User: An arginine lies among leucines and alanines at a mostly helical site on this target, an ABC transporter ATP-binding protein from Propionibacteriales. How does the starting nanobody meet it?

Target: MSTLHAAGVWVSDGRRMLLAPTTASVSTGEIVAVHGDPGHRHTLFALALGGRLAEARGEVDVDGDASAATRQRQVALVDVPGVSEPDDVSALTTVVGEELAMAGRPAGRGPVDHWLTTNGLRPHRDDRIEDLPAGLRTLALARLASLRPGVQFLVLALPERNGIDPEAWLEDAIALADAGFGVLATMSTGIARHVERDHPGIRTVPFGNAEFTGAEFTGAEPDDDEPRTTEDDR

Starting nanobody: QVQLVESGGGLVQAGGSLRLSCVVSGSSSIIPRMGWYRQAPGKQRELVAAIAWTGYTNYVDSVKGRFTISKDNAKKTVYLQMNSLKPEDTADYFCNLDTGLPDEPNVWGQGTQVTVSS

This is the structural model for those sequences.
Amino acid sequence: MSTLHAAGVWVSDGRRMLLAPTTASVSTGEIVAVHGDPGHRHTLFALALGGRLAEARGEVDVDGDASAATRQRQVALVDVPGVSEPDDVSALTTVVGEELAMAGRPAGRGPVDHWLTTNGLRPHRDDRIEDLPAGLRTLALARLASLRPGVQFLVLALPERNGIDPEAWLEDAIALADAGFGVLATMSTGIARHVERDHPGIRTVPFGNAEFTGAEFTGAEPDDDEPRTTEDDR
Amino acid sequence: QVQLVESGGGLVQAGGSLRLSCVVSGSSSIIPRMGWYRQAPGKQRELVAAIAWTGYTNYVDSVKGRFTISKDNAKKTVYLQMNSLKPEDTADYFCNLDTGLPDEPNVWGQGTQVTVSS
């Protein structure tokens, strides 16, 4: 069992707090939902978790190892806006071939066609990414990312942005967790309430609130489950 | 280590029905596809039906309209409902897990015998 832990992670552009101090953790075999209004903080938090944002403050570690290299190897950023989204105009076969090659697997035409057939995606082989049903692309990418050597954590940001039914997405997140991955997904607060209602075993954690002082986010006081503000952080 | 355990085989008269079950146990990668294969004496093993994680199904022509594959993800179980059974359906039936990767071997169950008497 391994744990990806974020302790008081924040990002500033020198003038404003772009991601307020946020604390969350996910263990292998677990799903965690981190929520707040849609915006760049979802992508920034994913980048920090993946070891791909040098300006992030606070601490992110895997079992106490805070190195960016460990996170880059062990944390896959799946279909994250502006970061790991495939090109909209690419054919699904091209994307699958690239992902299989990155995983060190056979990635020629035959292996790609076999993978598509086995995964029930053969009818879409020549579809552009932009033409796929949104839930299908994100879930296929998560499954492909799980093949990369050393990946233990899958991070998704705002998967609902593509019109995915939350229950369809959660069913596959549960399957990924059952396969031994830690799954962290960021989402809107409205979707997180749906998750809490229908899946009370899934932990939900809010993004940090910009109204808190630095002392409140230095690790001296843990965040409460109930935010201090209501809707102003939208 | 993934293990597949079939059940539900037996002796049935032509025109009858059986339901095969395959329980998946053990820790594994994400499972893209489960299937049922059959092998009659002296014949090679052949695909009967398969179901992908997307819900996409396919069947060999000789069973279309008579057999239905389905899954229950919560129970980690795949079913084959076999209706209107014919003597030519007599075979050992095997559950199969296919990863979709040519460098990984398929996983097979031990099989369950189906015998259809005329």

Model: Every structure and binding change here comes from a computer prediction, not a measurement. That arginine, the target's Arg143, touches Ile30 of CDR1 and Trp53 of CDR2, while CDR3 reaches the target's Arg105. Numbering is sequential along each chain, with no antibody scheme. Each mutant is made from and compared with the best design so far, the template.

User: What do I30L and R33Q do together?

Model: In CDR1, Ile30 rests against the target's Arg143, Ala175, Leu176 and Ala179, and Arg33 against its Thr118. The pair is predicted to boost binding and enters the template. Leu30 and Gln33 keep those partners, the binder's Ile31 backbone gains a hydrogen bond to Arg143, and CDR2 adds contacts with the target's Leu136 and Pro123. The loops may settle better, though neither edit can be credited alone.

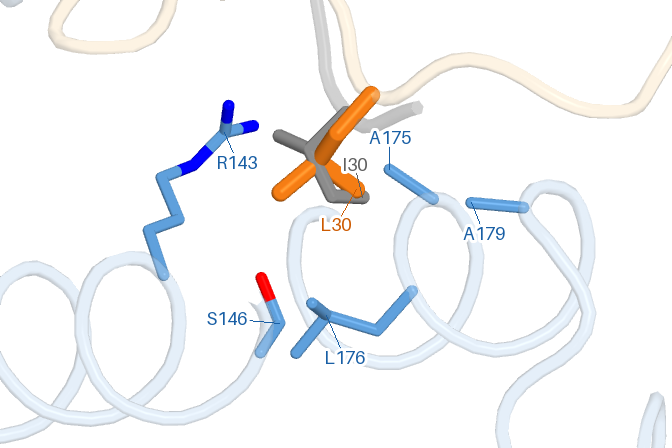
I30L beside the target's Arg143, Ala175, Leu176 and Ala179, with the old side chain gray, the new one orange and target residues blue. Only one of the repeated predictions is pictured each time, with dashes for its possible hydrogen bonds; the text counts only contacts that most of the models share.

User: What about S28I with P32Q?

Model: Also in CDR1, Ser28 grazes the target's Asp178 and Ala179, while Pro32 sits against its Thr118 and Asn119. Predicted binding is weaker, so the template stands. Ile28 remains peripheral, and Gln32 keeps proline's contacts while adding a hydrogen bond to the target's Arg143. These contacts do not explain the decline.

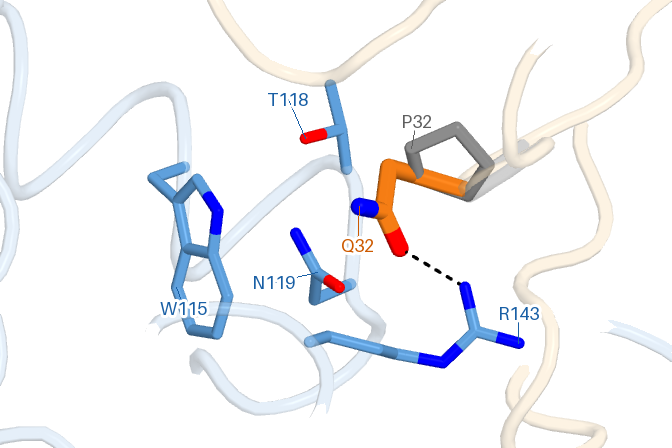
P32Q with the target's Thr118, Asn119 and Arg143.

User: And D103P?

Model: Asp103 in CDR3 forms a salt bridge with the target's Arg105 and touches its Pro106. The predicted effect is strongly negative, and the edit is dropped. The mutant cannot be placed reliably on the target. Proline removes the charge and restricts the backbone, and either could be responsible.

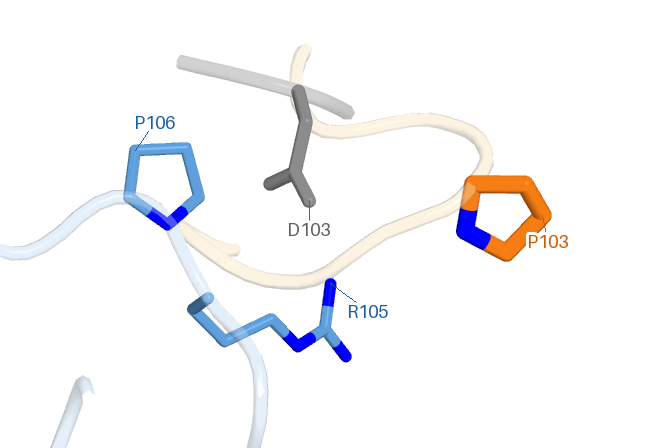
D103P laid onto the template's pose, beside the target's Arg105 and Pro106.

User: How does Q33N fare?

Model: The binder's Gln33 leans on the target's Thr118. Shortening it is predicted to diminish binding, so glutamine stays. Asn33 gains a hydrogen bond to the target's Asn119, but the binder's Leu30 and Ile31 lose their contacts with Arg143, and its Asp98 loses a hydrogen bond to the target's His114. The shorter amide may gain its bond by shifting the rest of the interface.

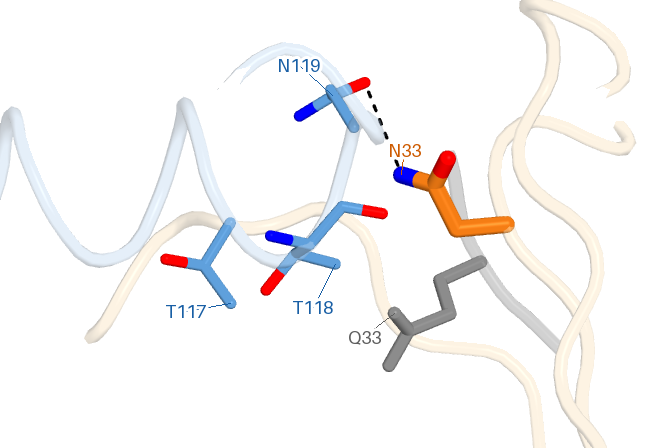
Q33N near the target's Thr117, Thr118 and Asn119.

User: What happens with P102V?

Model: Pro102 in CDR3 lies against the target's Pro106 and Pro111. This mutant comes out ahead in the prediction and becomes the template. Val102 touches both prolines and also reaches the target's His114, although the binder's Ile31 loses its bond to Arg143. A branched hydrophobic side chain probably covers this patch of rings more fully.

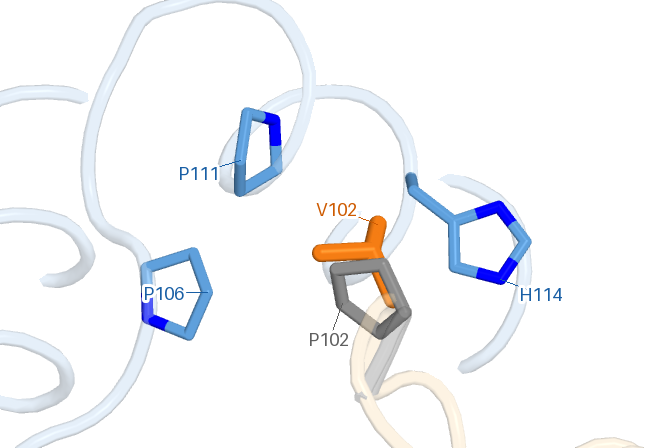
P102V with the target's Pro106, Pro111 and His114.

User: And S29M with A52Y?

Model: Ser29 in CDR1 just brushes the target's Ala179, and Ala52 in CDR2 meets its Asn119. The predicted effect is negative, and neither edit is kept. Met29 gains nothing. Tyr52 spreads across the target's Thr118, Asn119 and Gly120, while the binder's Tyr56 loses hold of Gly120 and nearby Pro123. The new ring may crowd its neighbor, though its effect is not isolated.

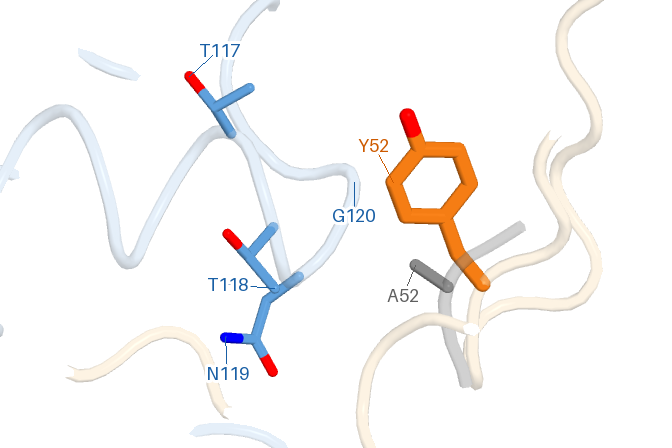
A52Y beside the target's Thr118, Asn119 and Gly120.

User: What comes of I31D and T54F?

Model: The binder's Ile31 only skims Arg143, and Thr54 in CDR2 lightly touches the target's Asn119, Gly120, Leu121 and Leu136. The pair comes out behind in the prediction and is set aside. Phe54 settles on the target's Leu136 and Leu139, but the binder's Trp53 loses its hydrogen bond to Asn119, and Leu30 parts from the target's Ala175. Asp31 forms no salt bridge. Either the bulk or the charge could be disturbing established contacts.

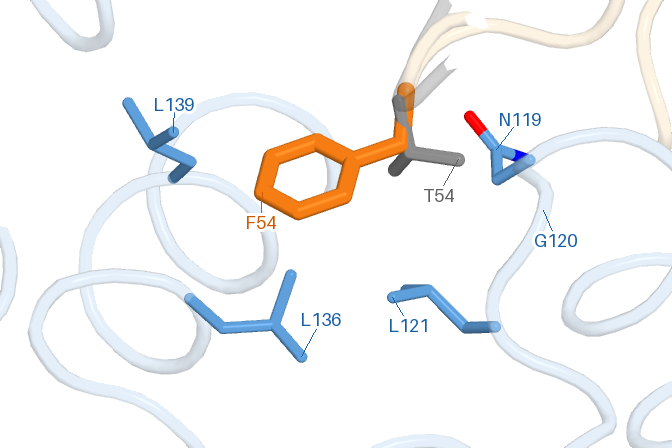
T54F near the target's Asn119, Leu121, Leu136 and Leu139.

User: How about Q33T with Y56L?

Model: Gln33 contacts the target's Thr118, and Tyr56 in CDR2 covers its Gly120 and Pro123. Predicted binding is weaker, leaving the template unchanged. Both replacements keep those partners, and the binder's Thr33 and Trp53 gain hydrogen bonds to the target's backbone, so the contacts offer no clear explanation.

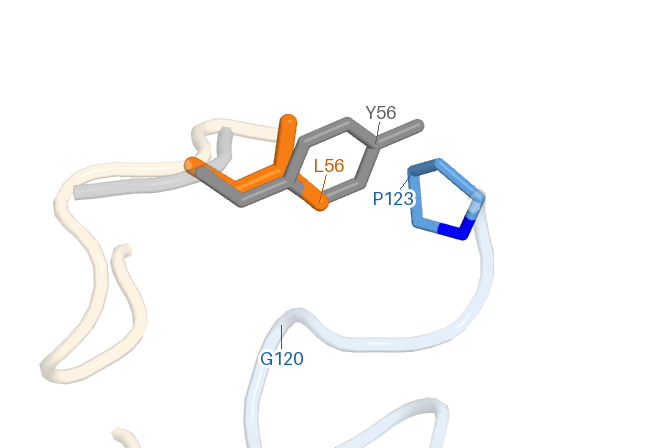
Y56L with the target's Gly120 and Pro123.

User: What does E104Y do?

Model: Glu104 in CDR3 makes a salt bridge with the target's Arg105. The edit is predicted to diminish binding sharply and is not kept. Tyr104 still lies against the arginine, but the salt bridge is gone, and Leu30 slips off the target's Ala175. Negative charge appears to matter here beyond simple contact.

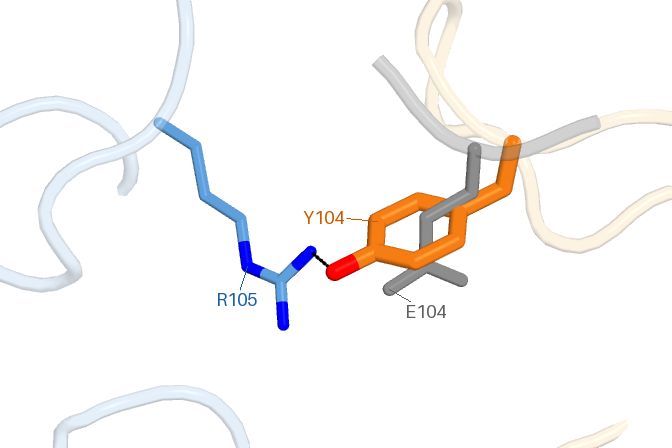
E104Y beside the target's Arg105.

User: And L30D together with Q33N?

Model: Leu30 nestles against the target's Arg143, Ala175 and Leu176, and Gln33 against its Thr118. The mutant falls far behind in the prediction and is discarded. No dependable arrangement of the complex emerges. Q33N is already unfavorable alone in an earlier template, and putting a carboxylate in a largely hydrophobic patch plausibly adds to the cost, even with an arginine nearby.

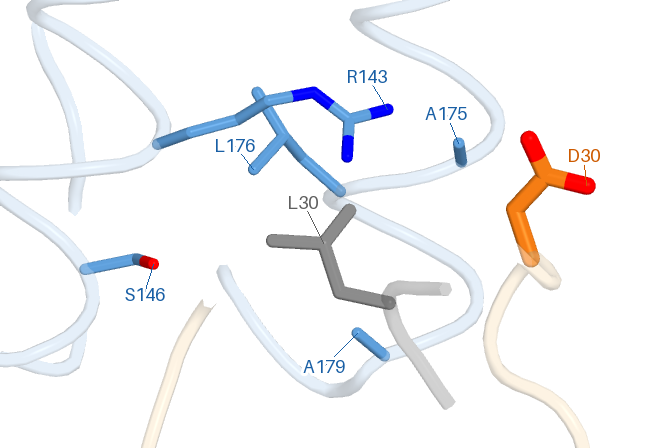
L30D laid onto the template's pose, among the target's Arg143, Ala175, Leu176 and Ala179.

User: What about W53E?

Model: The binder's Trp53 hydrogen-bonds to the target's Asn119 and fits against its Leu139, Ala140, Arg143 and Asp172. Predicted binding is much weaker, so tryptophan stays. The mutant's placement is too uncertain to give contacts. Glutamate probably cannot replace the broad ring, and it would bring a like charge toward Asp172.

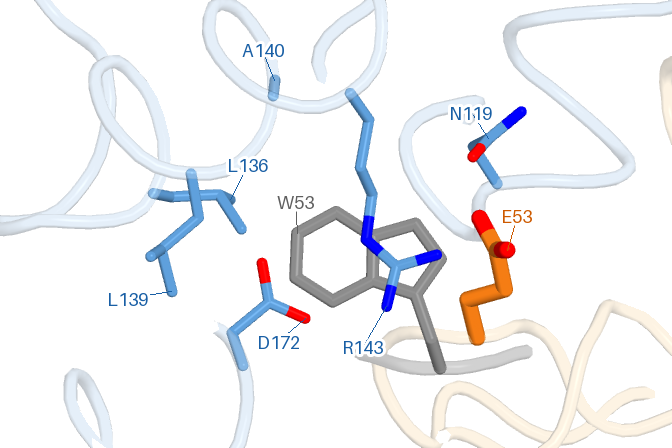
W53E laid onto the template's pose, with the target's Asn119, Leu139, Arg143 and Asp172.

User: How do P32K and V102P fare?

Model: In this template Pro32 makes only glancing contact with the target's Thr118, Asn119 and Arg143, while Val102 meets its Pro106, Pro111 and His114. The predicted effect is heavily negative, and neither edit carries forward. Lys32 puts a positive charge near Arg143, and Pro102 gives up His114. Repulsion likely compounds the reversal of an earlier gain, despite Ile31 recovering its backbone bond.

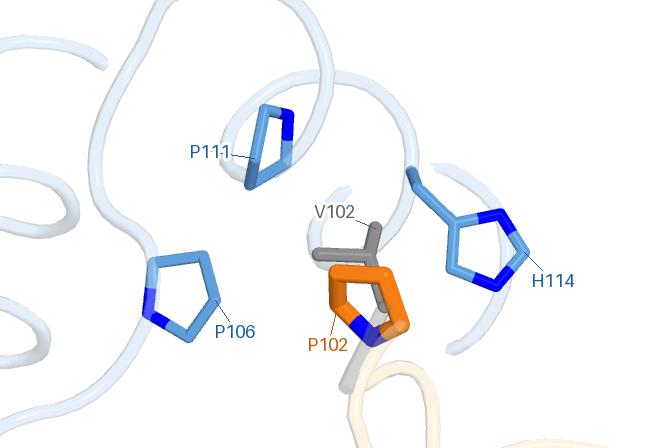
V102P beside the target's Pro106, Pro111 and His114.

User: And two serines, W53S and V102S?

Model: Trp53 spans the target's surface between Asn119 and Asp172, and Val102 covers its two prolines and His114. Together the edits are predicted to diminish binding greatly, so the template holds. The prediction finds no trustworthy binding position. Small polar side chains presumably strip hydrophobic contact from both patches, in shares that cannot be separated.

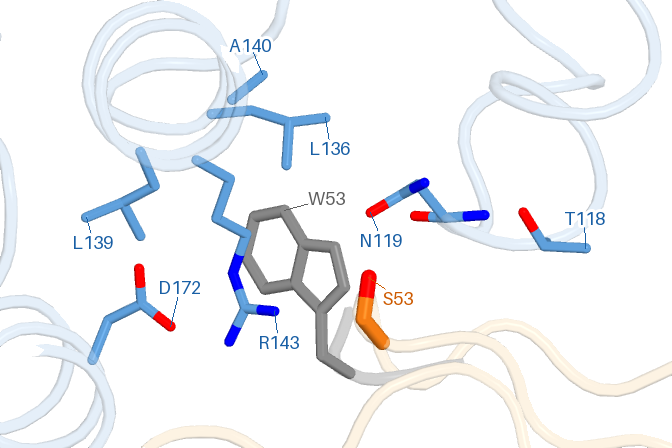
W53S laid onto the template's pose, near the target's Asn119, Leu139, Ala140 and Arg143.

User: What happens with L30I and D98H?

Model: Leu30 touches the target's Arg143, Ala175 and Leu176, while Asp98 in CDR3 hydrogen-bonds to its His114 and rests on its Thr118. This mutant comes out far behind in the prediction and is dropped. Ile30 keeps leucine's partners and adds Ala179, but His98 loses the hydrogen bond and scarcely reaches Thr118. The binder's Trp53 and Tyr56 also lose the target's Asp172 and Pro123, respectively. D98H seems the likelier cause, though it is not tested alone.

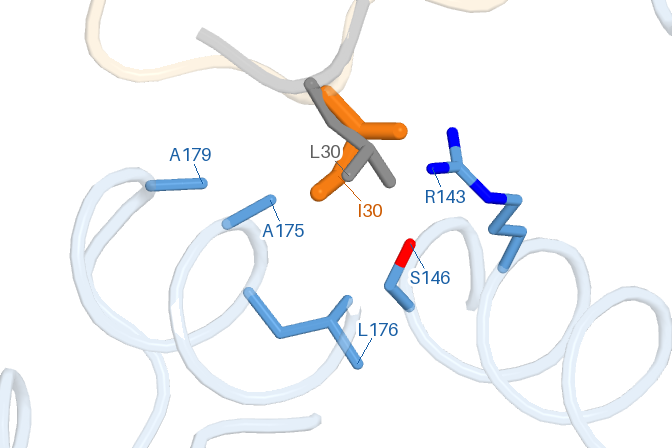
L30I with the target's Arg143, Ala175, Leu176 and Ala179.

User: What do S29I and P32A do?

Model: Ser29 hardly reaches the target's Ala179, and Pro32 only grazes its Thr118, Asn119 and Arg143. Predicted binding is stronger, and both edits join the template. Ile29 stays peripheral, but Ala32 sits more closely on Thr118 and Asn119. Elsewhere on the binder, Ser28 settles against Ala179, Ile31 regains its backbone bond to Arg143, and Thr54 bonds to the Asn119 backbone. Replacing proline may let CDR1 relax onto the surface, although Ile29 could contribute.

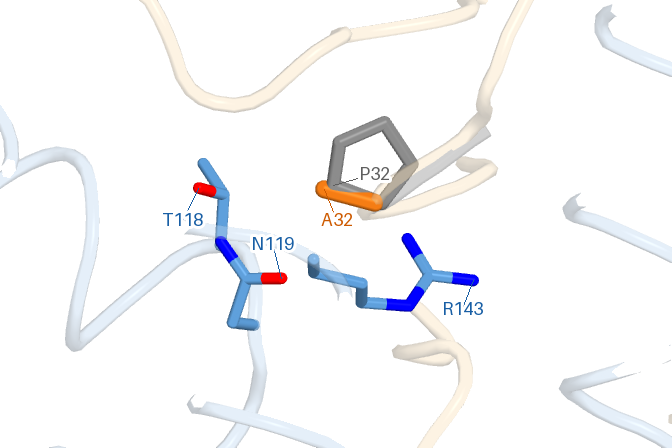
P32A near the target's Thr118, Asn119 and Arg143.

User: And S28T?

Model: Ser28 now hydrogen-bonds to the backbone of the target's Asp178 and touches its Ala179. Predicted binding is essentially unchanged, so serine stays. Thr28 loses the bond and only brushes both residues, suggesting that this edge contact contributes little.

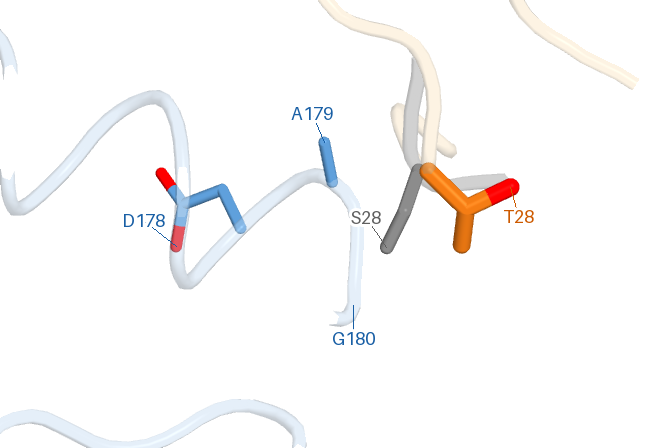
S28T beside the target's Asp178, Ala179 and Gly180.

User: How about L30I with D103M?

Model: Leu30 lies on the target's Arg143, Ala175, Leu176 and Ala179, and Asp103 pairs with its Arg105 while touching Pro106. The predicted effect is strongly negative, and the template is retained. The modelled complex is too uncertain to read. Losing the salt bridge is the likeliest cause, since methionine and proline at 103 both remove the charge, but L30I may share the blame.

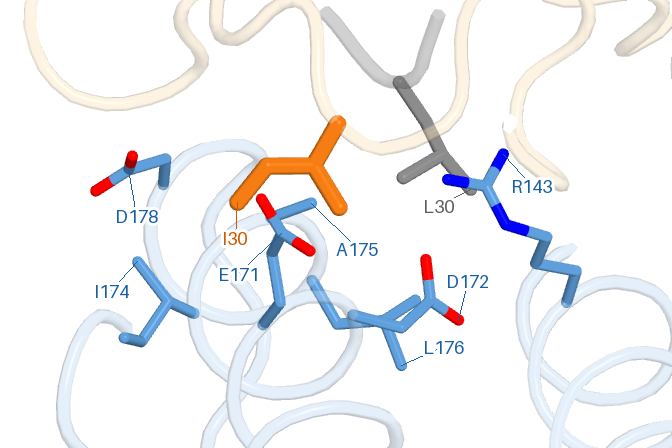
L30I laid onto the template's pose, near the target's Arg143, Ala175 and Leu176.

User: Which design is best overall?

Model: The one carrying S29I, I30L, P32A, R33Q and P102V, whose predicted binding is far stronger than the starting nanobody's and whose interface is modelled with confidence.

Its sequence: QVQLVESGGGLVQAGGSLRLSCVVSGSSILIAQMGWYRQAPGKQRELVAAIAWTGYTNYVDSVKGRFTISKDNAKKTVYLQMNSLKPEDTADYFCNLDTGLVDEPNVWGQGTQVTVSS

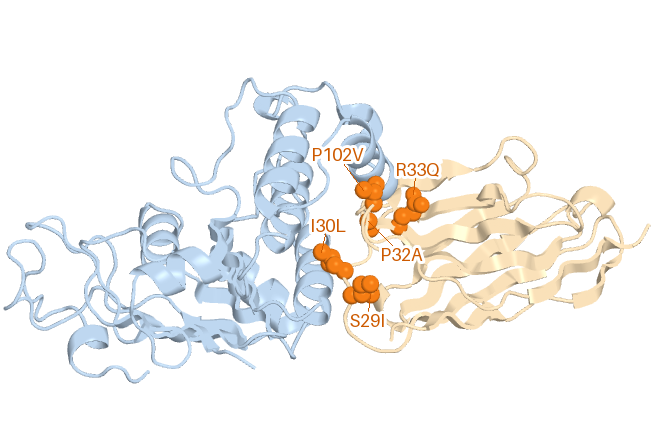
The whole final complex, with the target pale blue, the binder pale orange and side chains that differ from the start as orange spheres.

User: What does this target want from a binder?

Model: The predictions favor hydrophobic contact in several patches, joined by well-placed acids. On the binder, that means tryptophan at 53 against the target's Asn119, Leu139 and Arg143, leucine at 30 against its Ala175 and Leu176, and valine at 102 over its Pro106, Pro111 and His114. They favor acids at 103 and 104 facing the target's Arg105, and probably aspartate at 98 for its His114. Glutamine is preferred to asparagine at 33. Evidence from paired edits also points to small residues at 32 and 52, and to keeping Thr54 and Tyr56, while position 28 accepts serine or threonine.

The predictions argue against removing the CDR3 acids, putting small polar or acidic residues in the hydrophobic patches, bringing a positive charge toward the target's Arg143, or crowding CDR2. An extra hydrogen bond is not enough reason to keep an edit, since several mutants gain one and still have weaker predicted binding.